Side-chain substitutions in a nanobody against a RelE/ParE family toxin

A glutamate projects from a helix of the target, a RelE/ParE family toxin of a type II toxin-antitoxin system, with an aspartate about one turn before it and a leucine one turn after. The binder, a 126-residue nanobody (VHH), is modelled against this mix of acidic and nonpolar surface. Every structure and every change in binding described here comes from computation, and none from measurement.

Target sequence: MALQARVAARAANQVRKASEWWSVNRPSAANAIATDFGEAVSLLVEQPGIGAKYEGSRTVGVRRLFLSRVGYFIYYKAEDGFLHVLAFWHASRDHQPPL

Starting binder sequence: EVQLVESGGGLVQPGGSLRLSCAASGRTSIIRTSAWYRQAPGKGRELVAGIISGGLTAYADSVKGRFTISRDNAKNTLYLQMNSLRPEDTAVYYCVAFEKPSFLPNWTYVRVIDYWGQGTLVTVSS

In silico complex, binder last:
């Protein structure tokens, strides 16, 4: 039972900015951000439980999935037949996203 | 187009092992994500395991620790190693390949173009 994906405006902007940075600074893999994000979402809508529970938010039910090639987390929540992508956040940042 | 052909299915006793293979041919350069799905009699298809182009793997909870997905890019071949097989693993197993997904500009997303193999039957029974 596949969920319907919805990407929050903040998350979409975070992916776009990461993709732009990647295309300039990692040109041999210029599309890696968009590729790994999109492919991971394809799996998450089928199995949202593959990411780890995330307890650092006031929002209940948040999970995150680590994209090891690009070093980013996808923060998301599955609710009422939807997969809500909440943030796209580099793992090495000093703080976690404000969710 | 992309063509996918599964092999390695068969009859096996509980606790046994099988290795499924999926040979891809055609425009294989458009493939990004690959997966194994299964369909038990009278049930819907379910994701068993997936692997993205960046190497991330994911598994259904029911098979974690028992099944391993892997890919040989040089041979355009996807594998599923199935260990500690149980009667509830009995199903037709499908190899699936996905193109790059399309994101819509609004909050509603997705178009994913997929390609499916014909399936290979795995029967786990004494």
């Amino acid at each position: 039972m596949a969920l319907q994906a919805r990407v929050a405006a903040r998350a979409a902007n975070q992916v776009r900015k990461a993709s732009e940075w990647w295309s300039v600074n990692r040109p041999s893999a210029a599309n890696a951000i968009a590729t790994d994000f999109g492919e991971a979402v394809s799996l998450l809508v089928e199995q949202p439980g593959i990411g780890a529970k995330y307890e650092g938010s006031r929002t209940v039910g948040v999970r995150r999935l680590f994209l090891s090639r690009v070093g980013y987390f996808i923060y998301y929540k599955a609710e009422d037949g939807f997969l809500h992508v909440l943030a796209f956040w580099h793992a090495s940042r000093d703080h976690q996203p404000p969710l | 187009e992309v063509q996918l052909v599964e092999s390695g299915g068969g009859l096996v006793q509980p606790g046994g092992s099988l290795r499924l293979s999926c040979a891809a041919s055609g425009r294989t350069s458009i493939i990004r994500t690959s997966a194994w799905y299964r369909q038990a009699p009278g049930k819907g298809r379910e994701l068993v395991a997936g692997i993205i182009s960046g190497g991330l793997t994911a598994y259904a909870d029911s098979v974690k620790g028992r099944f391993t997905i892997s890919r040989d890019n040089a041979k355009n071949t996807l594998y599923l190693q199935m260990n500690s097989l149980r009667p509830e693993d009995t199903a037709v197993y499908y190899c699936v390949a996905f193109e790059k997904p399309s994101f819509l500009p609004n909050w509603t997303y997705v178009r994913v173009i997929d390609y499916w193999g014909q399936g290979t039957l795995v029967t786990v029974s004494s």

Numbering is sequential along each chain and follows no antibody scheme. In the starting model, that glutamate, target E39, hydrogen bonds with binder S53 and lies against binder R32 and I52. CDR3 reaches target V7, F37 and G38, while the framework meets target E46 and Q47. Each variant is made from the incumbent, the best design so far, and compared with it.

The binder with G50S, in CDR2, is predicted to be a weaker hit than the incumbent. The glycine only grazes target L43, and with serine there is no reliable model of the complex. Space beside that leucine may be too tight for a side chain, though this is an inference. G50 stays.

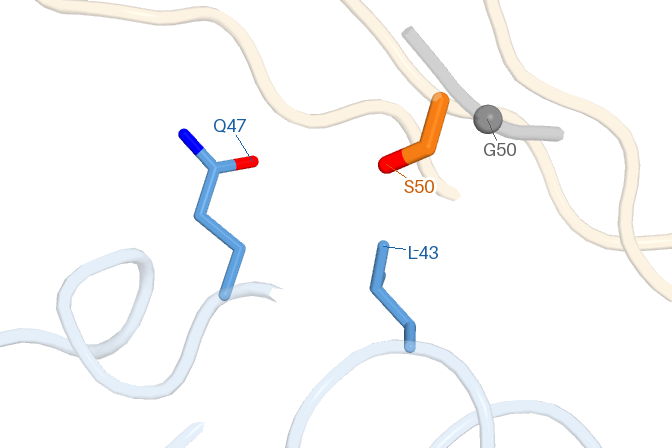
G50S beside target L43 and Q47, with the old side chain in gray, the new one in orange and target residues in blue. The close-ups each come from a single predicted structure, whose polar contacts are dashed; a bond that most other predictions lack is treated as absent in the text.

Binding is computed for I52L, also in CDR2, and the substitution hurts. Isoleucine rests against target D36, E39 and L43, along one face of the helix, whereas the leucine variant cannot be placed with confidence. These side chains are alike in size and hydrophobicity, so the position of the branch probably matters. I52 is kept.

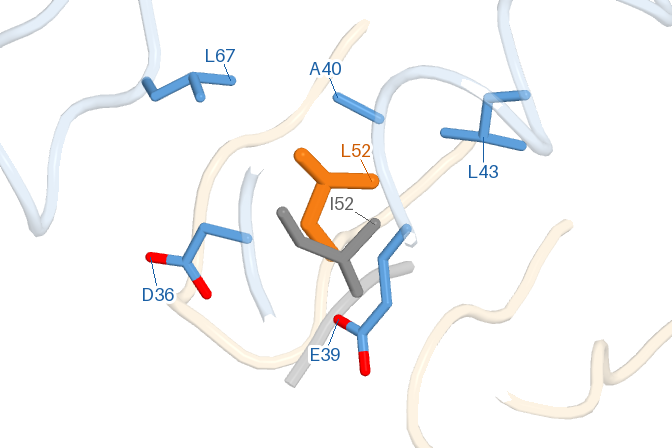
I52L with target D36, E39, A40, L43 and L67.

When you put A58K into the binder, predicted affinity for the target falls. This small CDR2 alanine sits against target I50, and the lysine variant yields no trustworthy pose. A long, charged chain plausibly suits a close nonpolar contact less well than a methyl group does. The incumbent stands.

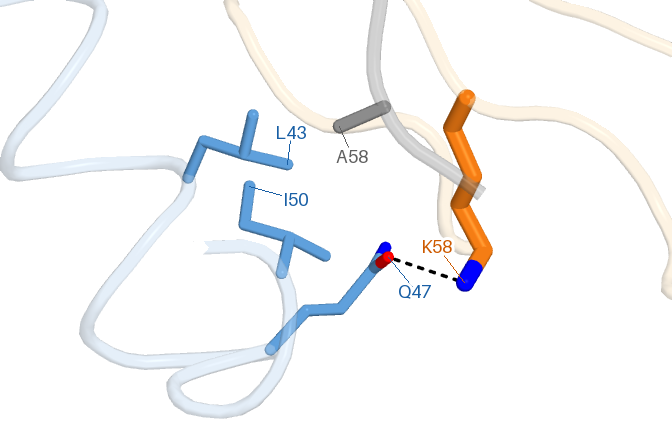
A58K near target L43, Q47 and I50.

For the Y109L variant, modelled affinity improves greatly. The CDR3 tyrosine only brushes target Q4 and A5, while leucine settles on target V41, S42 and V45 of the helix. The framework gains contacts too: binder L47 makes a backbone hydrogen bond to target Q47, binder A60 packs against that glutamine, and binder D61 forms a salt bridge with target R63. A compact aliphatic side chain seems to suit the valines and may let the whole nanobody seat better. Y109L is carried forward.

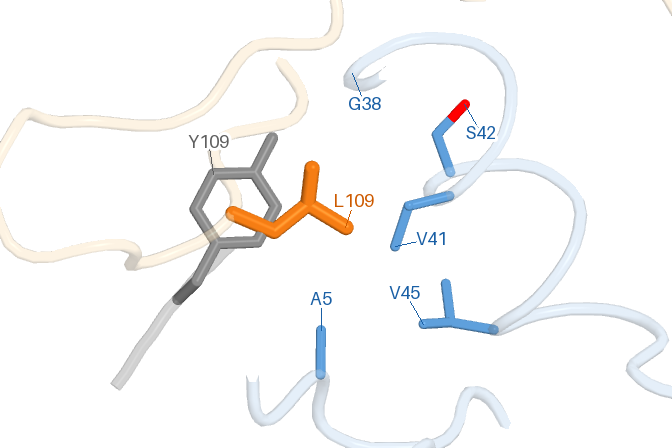
Y109L with target A5, G38, V41, S42 and V45, the old binder laid onto the new pose.

Variant G54D, in CDR2, has a predicted affinity far below the incumbent's. The glycine makes only glancing contact with target D36, E39 and R69, and aspartate leaves the binding mode uncertain. Although an arginine is nearby, repulsion from the target's carboxylates may dominate, or the loop may need the backbone freedom of glycine. The substitution is dropped.

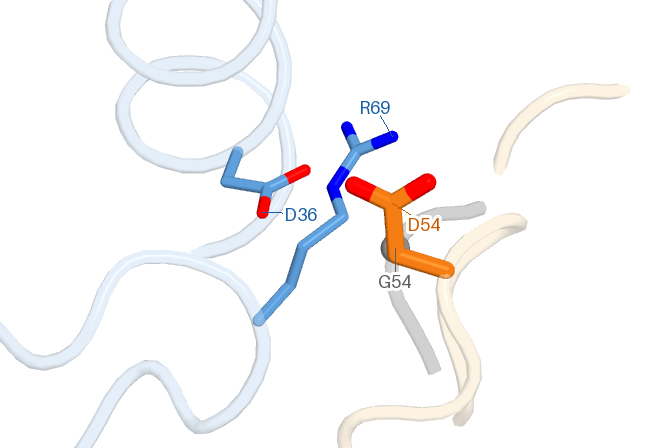
G54D near target D36 and R69, the variant laid onto the earlier design's pose.

The binder with G54E is expected to be a far weaker hit than the incumbent. Again no dependable pose replaces the glycine's light contacts. Moving the carboxylate out by a methylene brings no rescue, but since both replacements are acidic, they cannot separate an effect of charge from the loss of glycine. G54 remains.

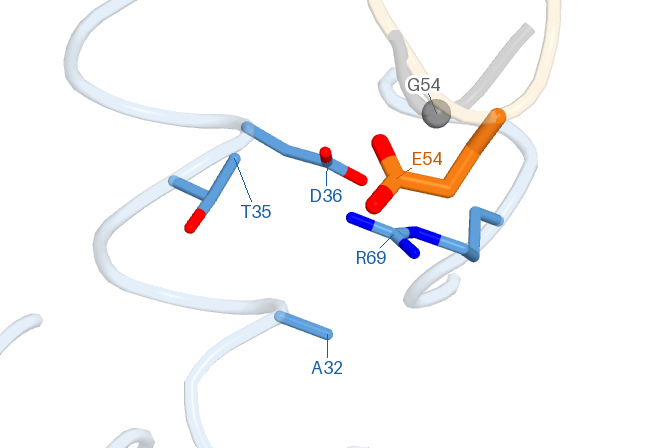
G54E near target A32, T35, D36 and R69, the variant laid onto the earlier design's pose.

Binding is modelled for F103Y, in CDR3, and it suffers badly. Phenylalanine lies across a nonpolar patch formed by target A5, V7, F37, G38 and V41. Tyrosine hydrogen bonds to the backbone of target G38 and packs against that residue alone. Binder L47, A60 and D61 also lose contacts with target E46, Q47 and R63, respectively. The new bond apparently cannot repay the lost packing, and F103 is retained.

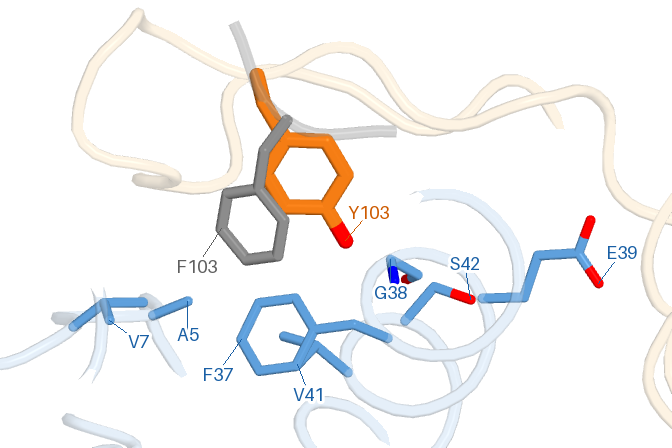
F103Y among target A5, V7, F37, G38 and V41.

When you put T33I into CDR1, computed affinity for the target rises. Threonine hydrogen bonds to target E39 and touches target L43; isoleucine gives up the bond and packs against both. Glutamate has a nonpolar stem beneath its charge, and covering that stem together with the leucine may be worth more than the bond. Elsewhere, binder W107 gains target A34, while binder Y37 loses its packing with target E46 and binder F103 leaves target A5 and V7. T33I joins Y109L in the incumbent.

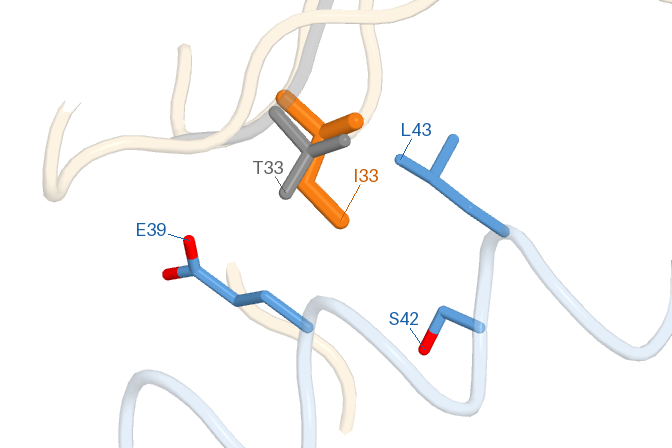
T33I against target E39, S42 and L43.

For the P101Y variant, predicted affinity declines. The CDR3 proline rests on target E39 and S42. Tyrosine lies against target G38 and E39 and hydrogen bonds to the backbone of target T35. Binder F103 and L109 gain packing, although binder W107 loses target A34. These contacts do not readily explain the decline; perhaps proline helps hold the loop in shape. P101 stays.

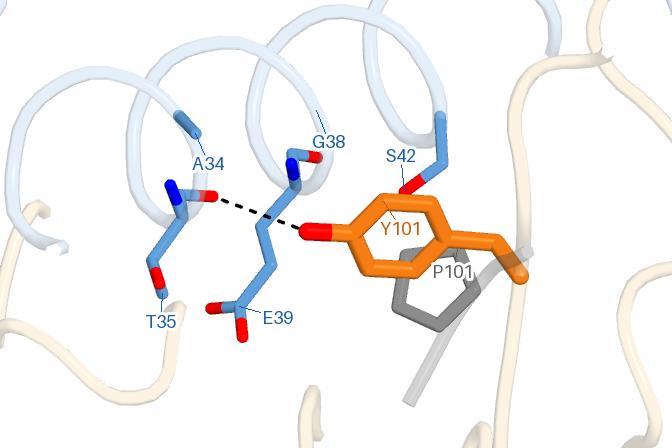
P101Y along target A34, T35, G38, E39 and S42.

Variant T28I, in CDR1, has sharply decreased modelled affinity relative to the incumbent. Neither side chain makes a lasting contact with the target, yet binder Y37 loses its hydrogen bond to target E46, and binder A60 and W107 lose target Q47 and A34, respectively. Nothing local accounts for this, though an indirect effect on the conformation of CDR1 is possible. T28 is kept.

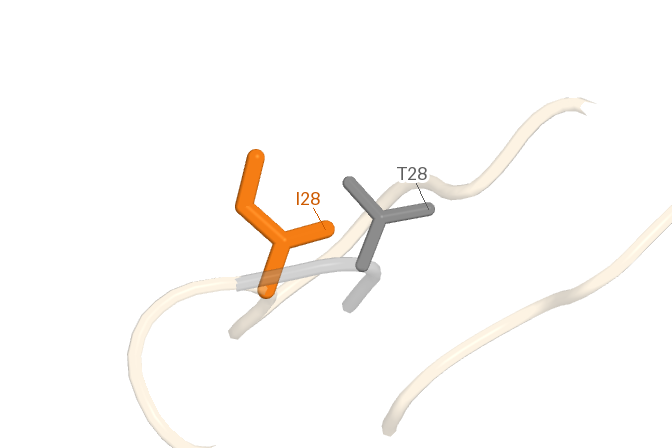
T28I on the binder, with no target residue close enough to be drawn.

The binder with I52T is a weaker predicted hit than the incumbent. Isoleucine spans target D36, E39 and L43, but threonine keeps only E39, and binder L56 slips off target L65. Threonine preserves the beta branch but is shorter and more polar. Taken with I52L, this suggests that the position needs both the shape and the nonpolar bulk of isoleucine, which remains.

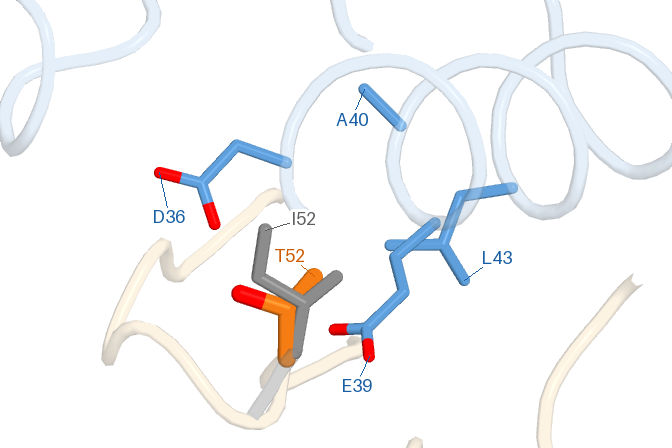
I52T with target D36, E39, A40 and L43.

Binding is computed for I33M, and the substitution hurts greatly. Methionine still touches target E39 but trades target L43 for S42, and the salt bridge from binder D61 to target R63 disappears. Threonine and isoleucine, both beta-branched, each reach target L43, so a compact branched chain may fit here better than a long flexible one. The incumbent keeps I33.

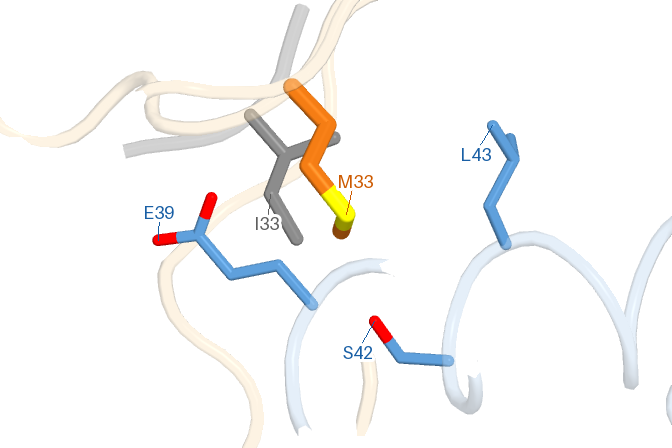
I33M against target E39, S42 and L43.

When you put W107V into CDR3, expected affinity falls steeply. Tryptophan covers target V7, A12, V15, A34 and F37, a nonpolar surface where strand and helices meet. Valine keeps target V7, A12 and F37 but misses V15 and A34. New packing by binder Y37 on target E46 and binder L109 on target V45 does not compensate. The breadth of the indole ring seems to matter, and W107 stays.

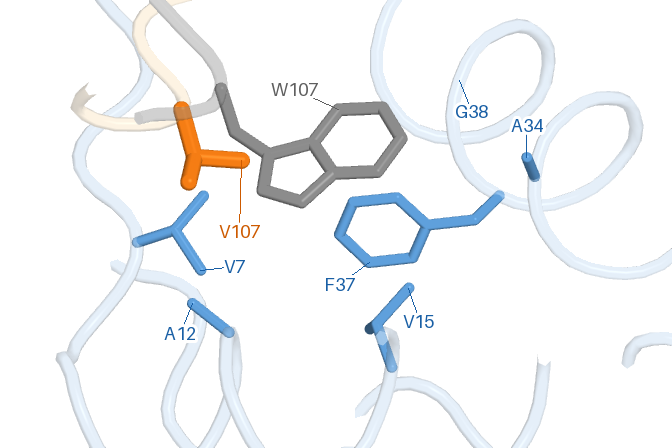
W107V among target V7, A12, V15, A34, F37 and G38.

For the F103H variant, computed affinity declines greatly. In this incumbent the phenylalanine packs only against target G38, yet histidine leaves no convincing pose. Tyrosine and histidine both keep an aromatic ring while adding polarity, so the position probably favors a wholly nonpolar one. A residue with little modelled contact can still be hard to replace, and F103 remains.

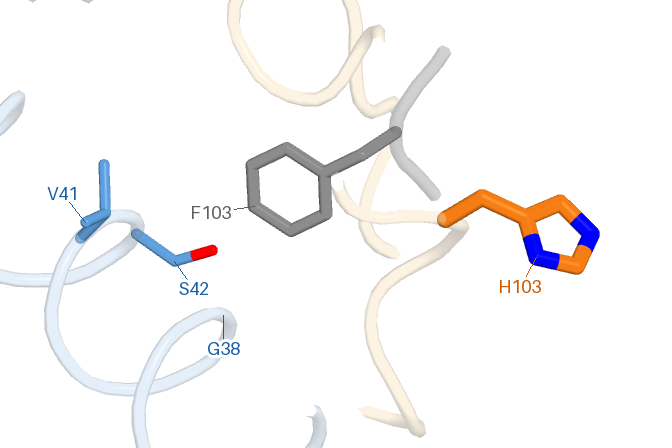
F103H beside target G38, V41 and S42.

Variant G50F has much lower predicted affinity than the incumbent. Phenylalanine presses on target L43, which glycine hardly reaches, and binder P101, F103 and L109 gain packing. However, binder I33 loses target L43, and binder Y37 and L47 lose their hydrogen bonds to target E46 and Q47. The ring may wedge its neighbors away from the helix. As with serine, the likely lesson is that there is little room here, and glycine stays.

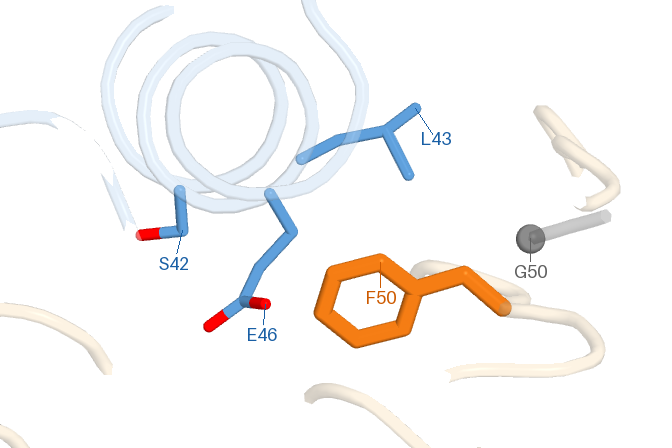
G50F near target S42, L43 and E46.

The binder with L109Q is modelled as a far weaker hit than the incumbent. Leucine now only skims target S42 and V45, and glutamine drifts toward target Q4 and A5, as tyrosine does. Binder Y37 gains packing with target E46, but the backbone hydrogen bond of binder L47 and the packing of binder A60, both with target Q47, are lost. Both arrive with Y109L, which supports the idea that leucine helps seat the framework. L109 is retained.

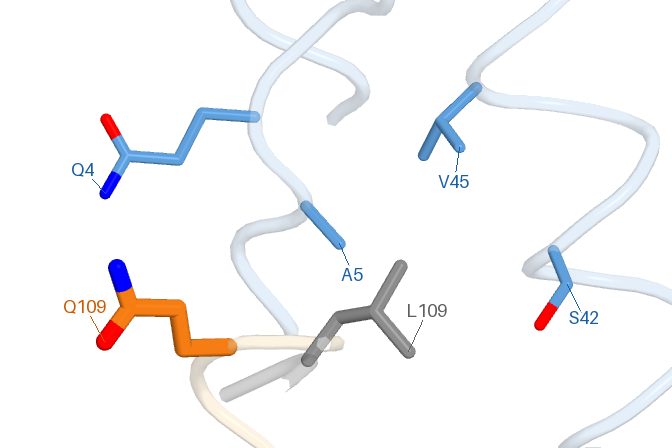
L109Q with target Q4, A5, S42 and V45.

Binding is predicted for L56T, in CDR2, and the substitution helps. Leucine lies against target L65 and L67. Threonine keeps L67 and hydrogen bonds to both the backbone and the side chain of target S68, while binder L109 gains packing with target S42. Where the target's strand gives way to a loop, a short residue offering a methyl and a hydroxyl seems well matched to the mixed surface. L56T is carried forward.

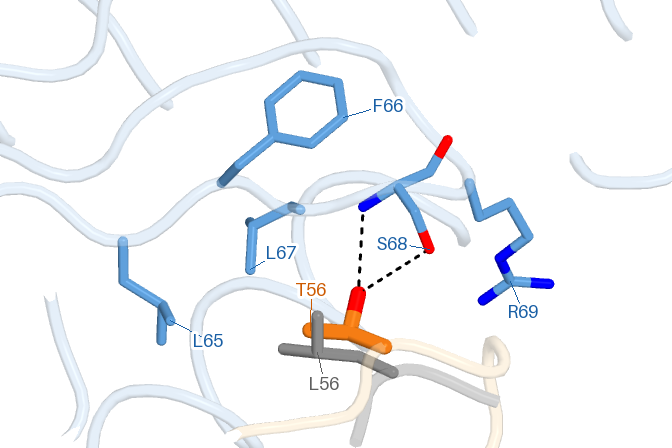
L56T along target L65, F66, L67, S68 and R69.

When you put Y59L into CDR2, modelled affinity roughly holds. Tyrosine and leucine alike make only faint contact with target G49 and I50, so the position probably contributes little to the interface. With no clear gain, the incumbent keeps Y59.

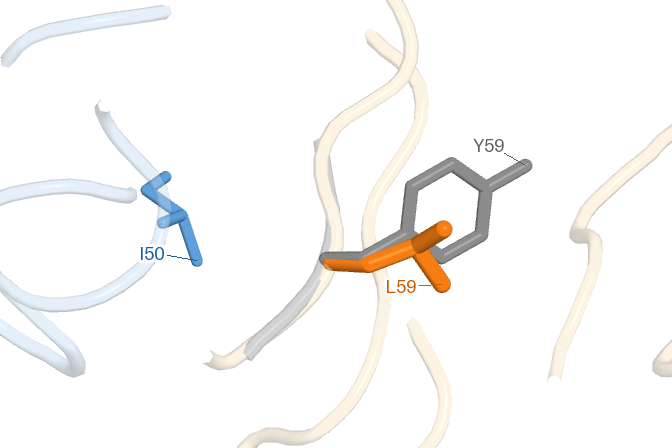
Y59L near target I50.

For the T56F variant, predicted affinity declines sharply. Phenylalanine spreads over target L65, F66 and L67 but cannot make threonine's hydrogen bonds to target S68, and binder L109 loses its packing with target S42. Both leucine and phenylalanine trail threonine, suggesting that these polar contacts are worth more here than extra nonpolar coverage. T56 stays.

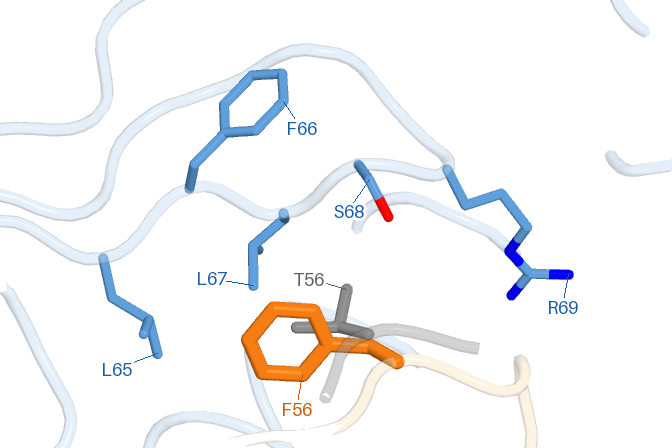
T56F along target L65, F66, L67, S68 and R69.

The best design overall is T33I/L56T/Y109L. It is predicted to bind far better than the start, and its interface is modelled with confidence.

Final binder sequence: EVQLVESGGGLVQPGGSLRLSCAASGRTSIIRISAWYRQAPGKGRELVAGIISGGTTAYADSVKGRFTISRDNAKNTLYLQMNSLRPEDTAVYYCVAFEKPSFLPNWTLVRVIDYWGQGTLVTVSS

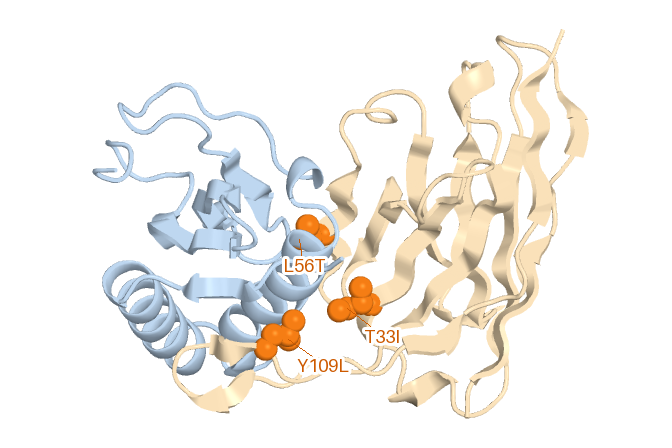
The whole final complex, with the target in pale blue, the binder in pale orange and the side chains of T33I/L56T/Y109L as orange spheres.

The predictions favor a binder that lays well-fitted nonpolar side chains along the target helix from A34 to E46. Isoleucines at binder positions 33 and 52 cover target E39 and L43, binder P101 meets target E39 and S42, and leucine at binder position 109 also rests by S42. Binder position 103 does best with phenylalanine over target G38, and position 107 with a broad tryptophan against target V7, A34 and F37.

Around this packing, the models favor specific polar partners: binder S53 for target E39, and a small hydroxyl-bearing threonine at binder position 56 for target S68. The framework takes part as well, pairing binder Y37 with target E46, the backbone of binder L47 with target Q47, and binder D61 with target R63.

On the binder, the predictions argue against adding a side chain at 50, an acid at 54, a long charged chain at 58, a bulky ring at 56, or polarity at 103 and 109. They also disfavor shrinking W107 or exchanging the isoleucines at 33 and 52 for chains of similar size but different shape, and they favor leaving P101 and T28 in place. Against this target, a new contact tends to pay in the models only when the residue making it also fits the interface around it.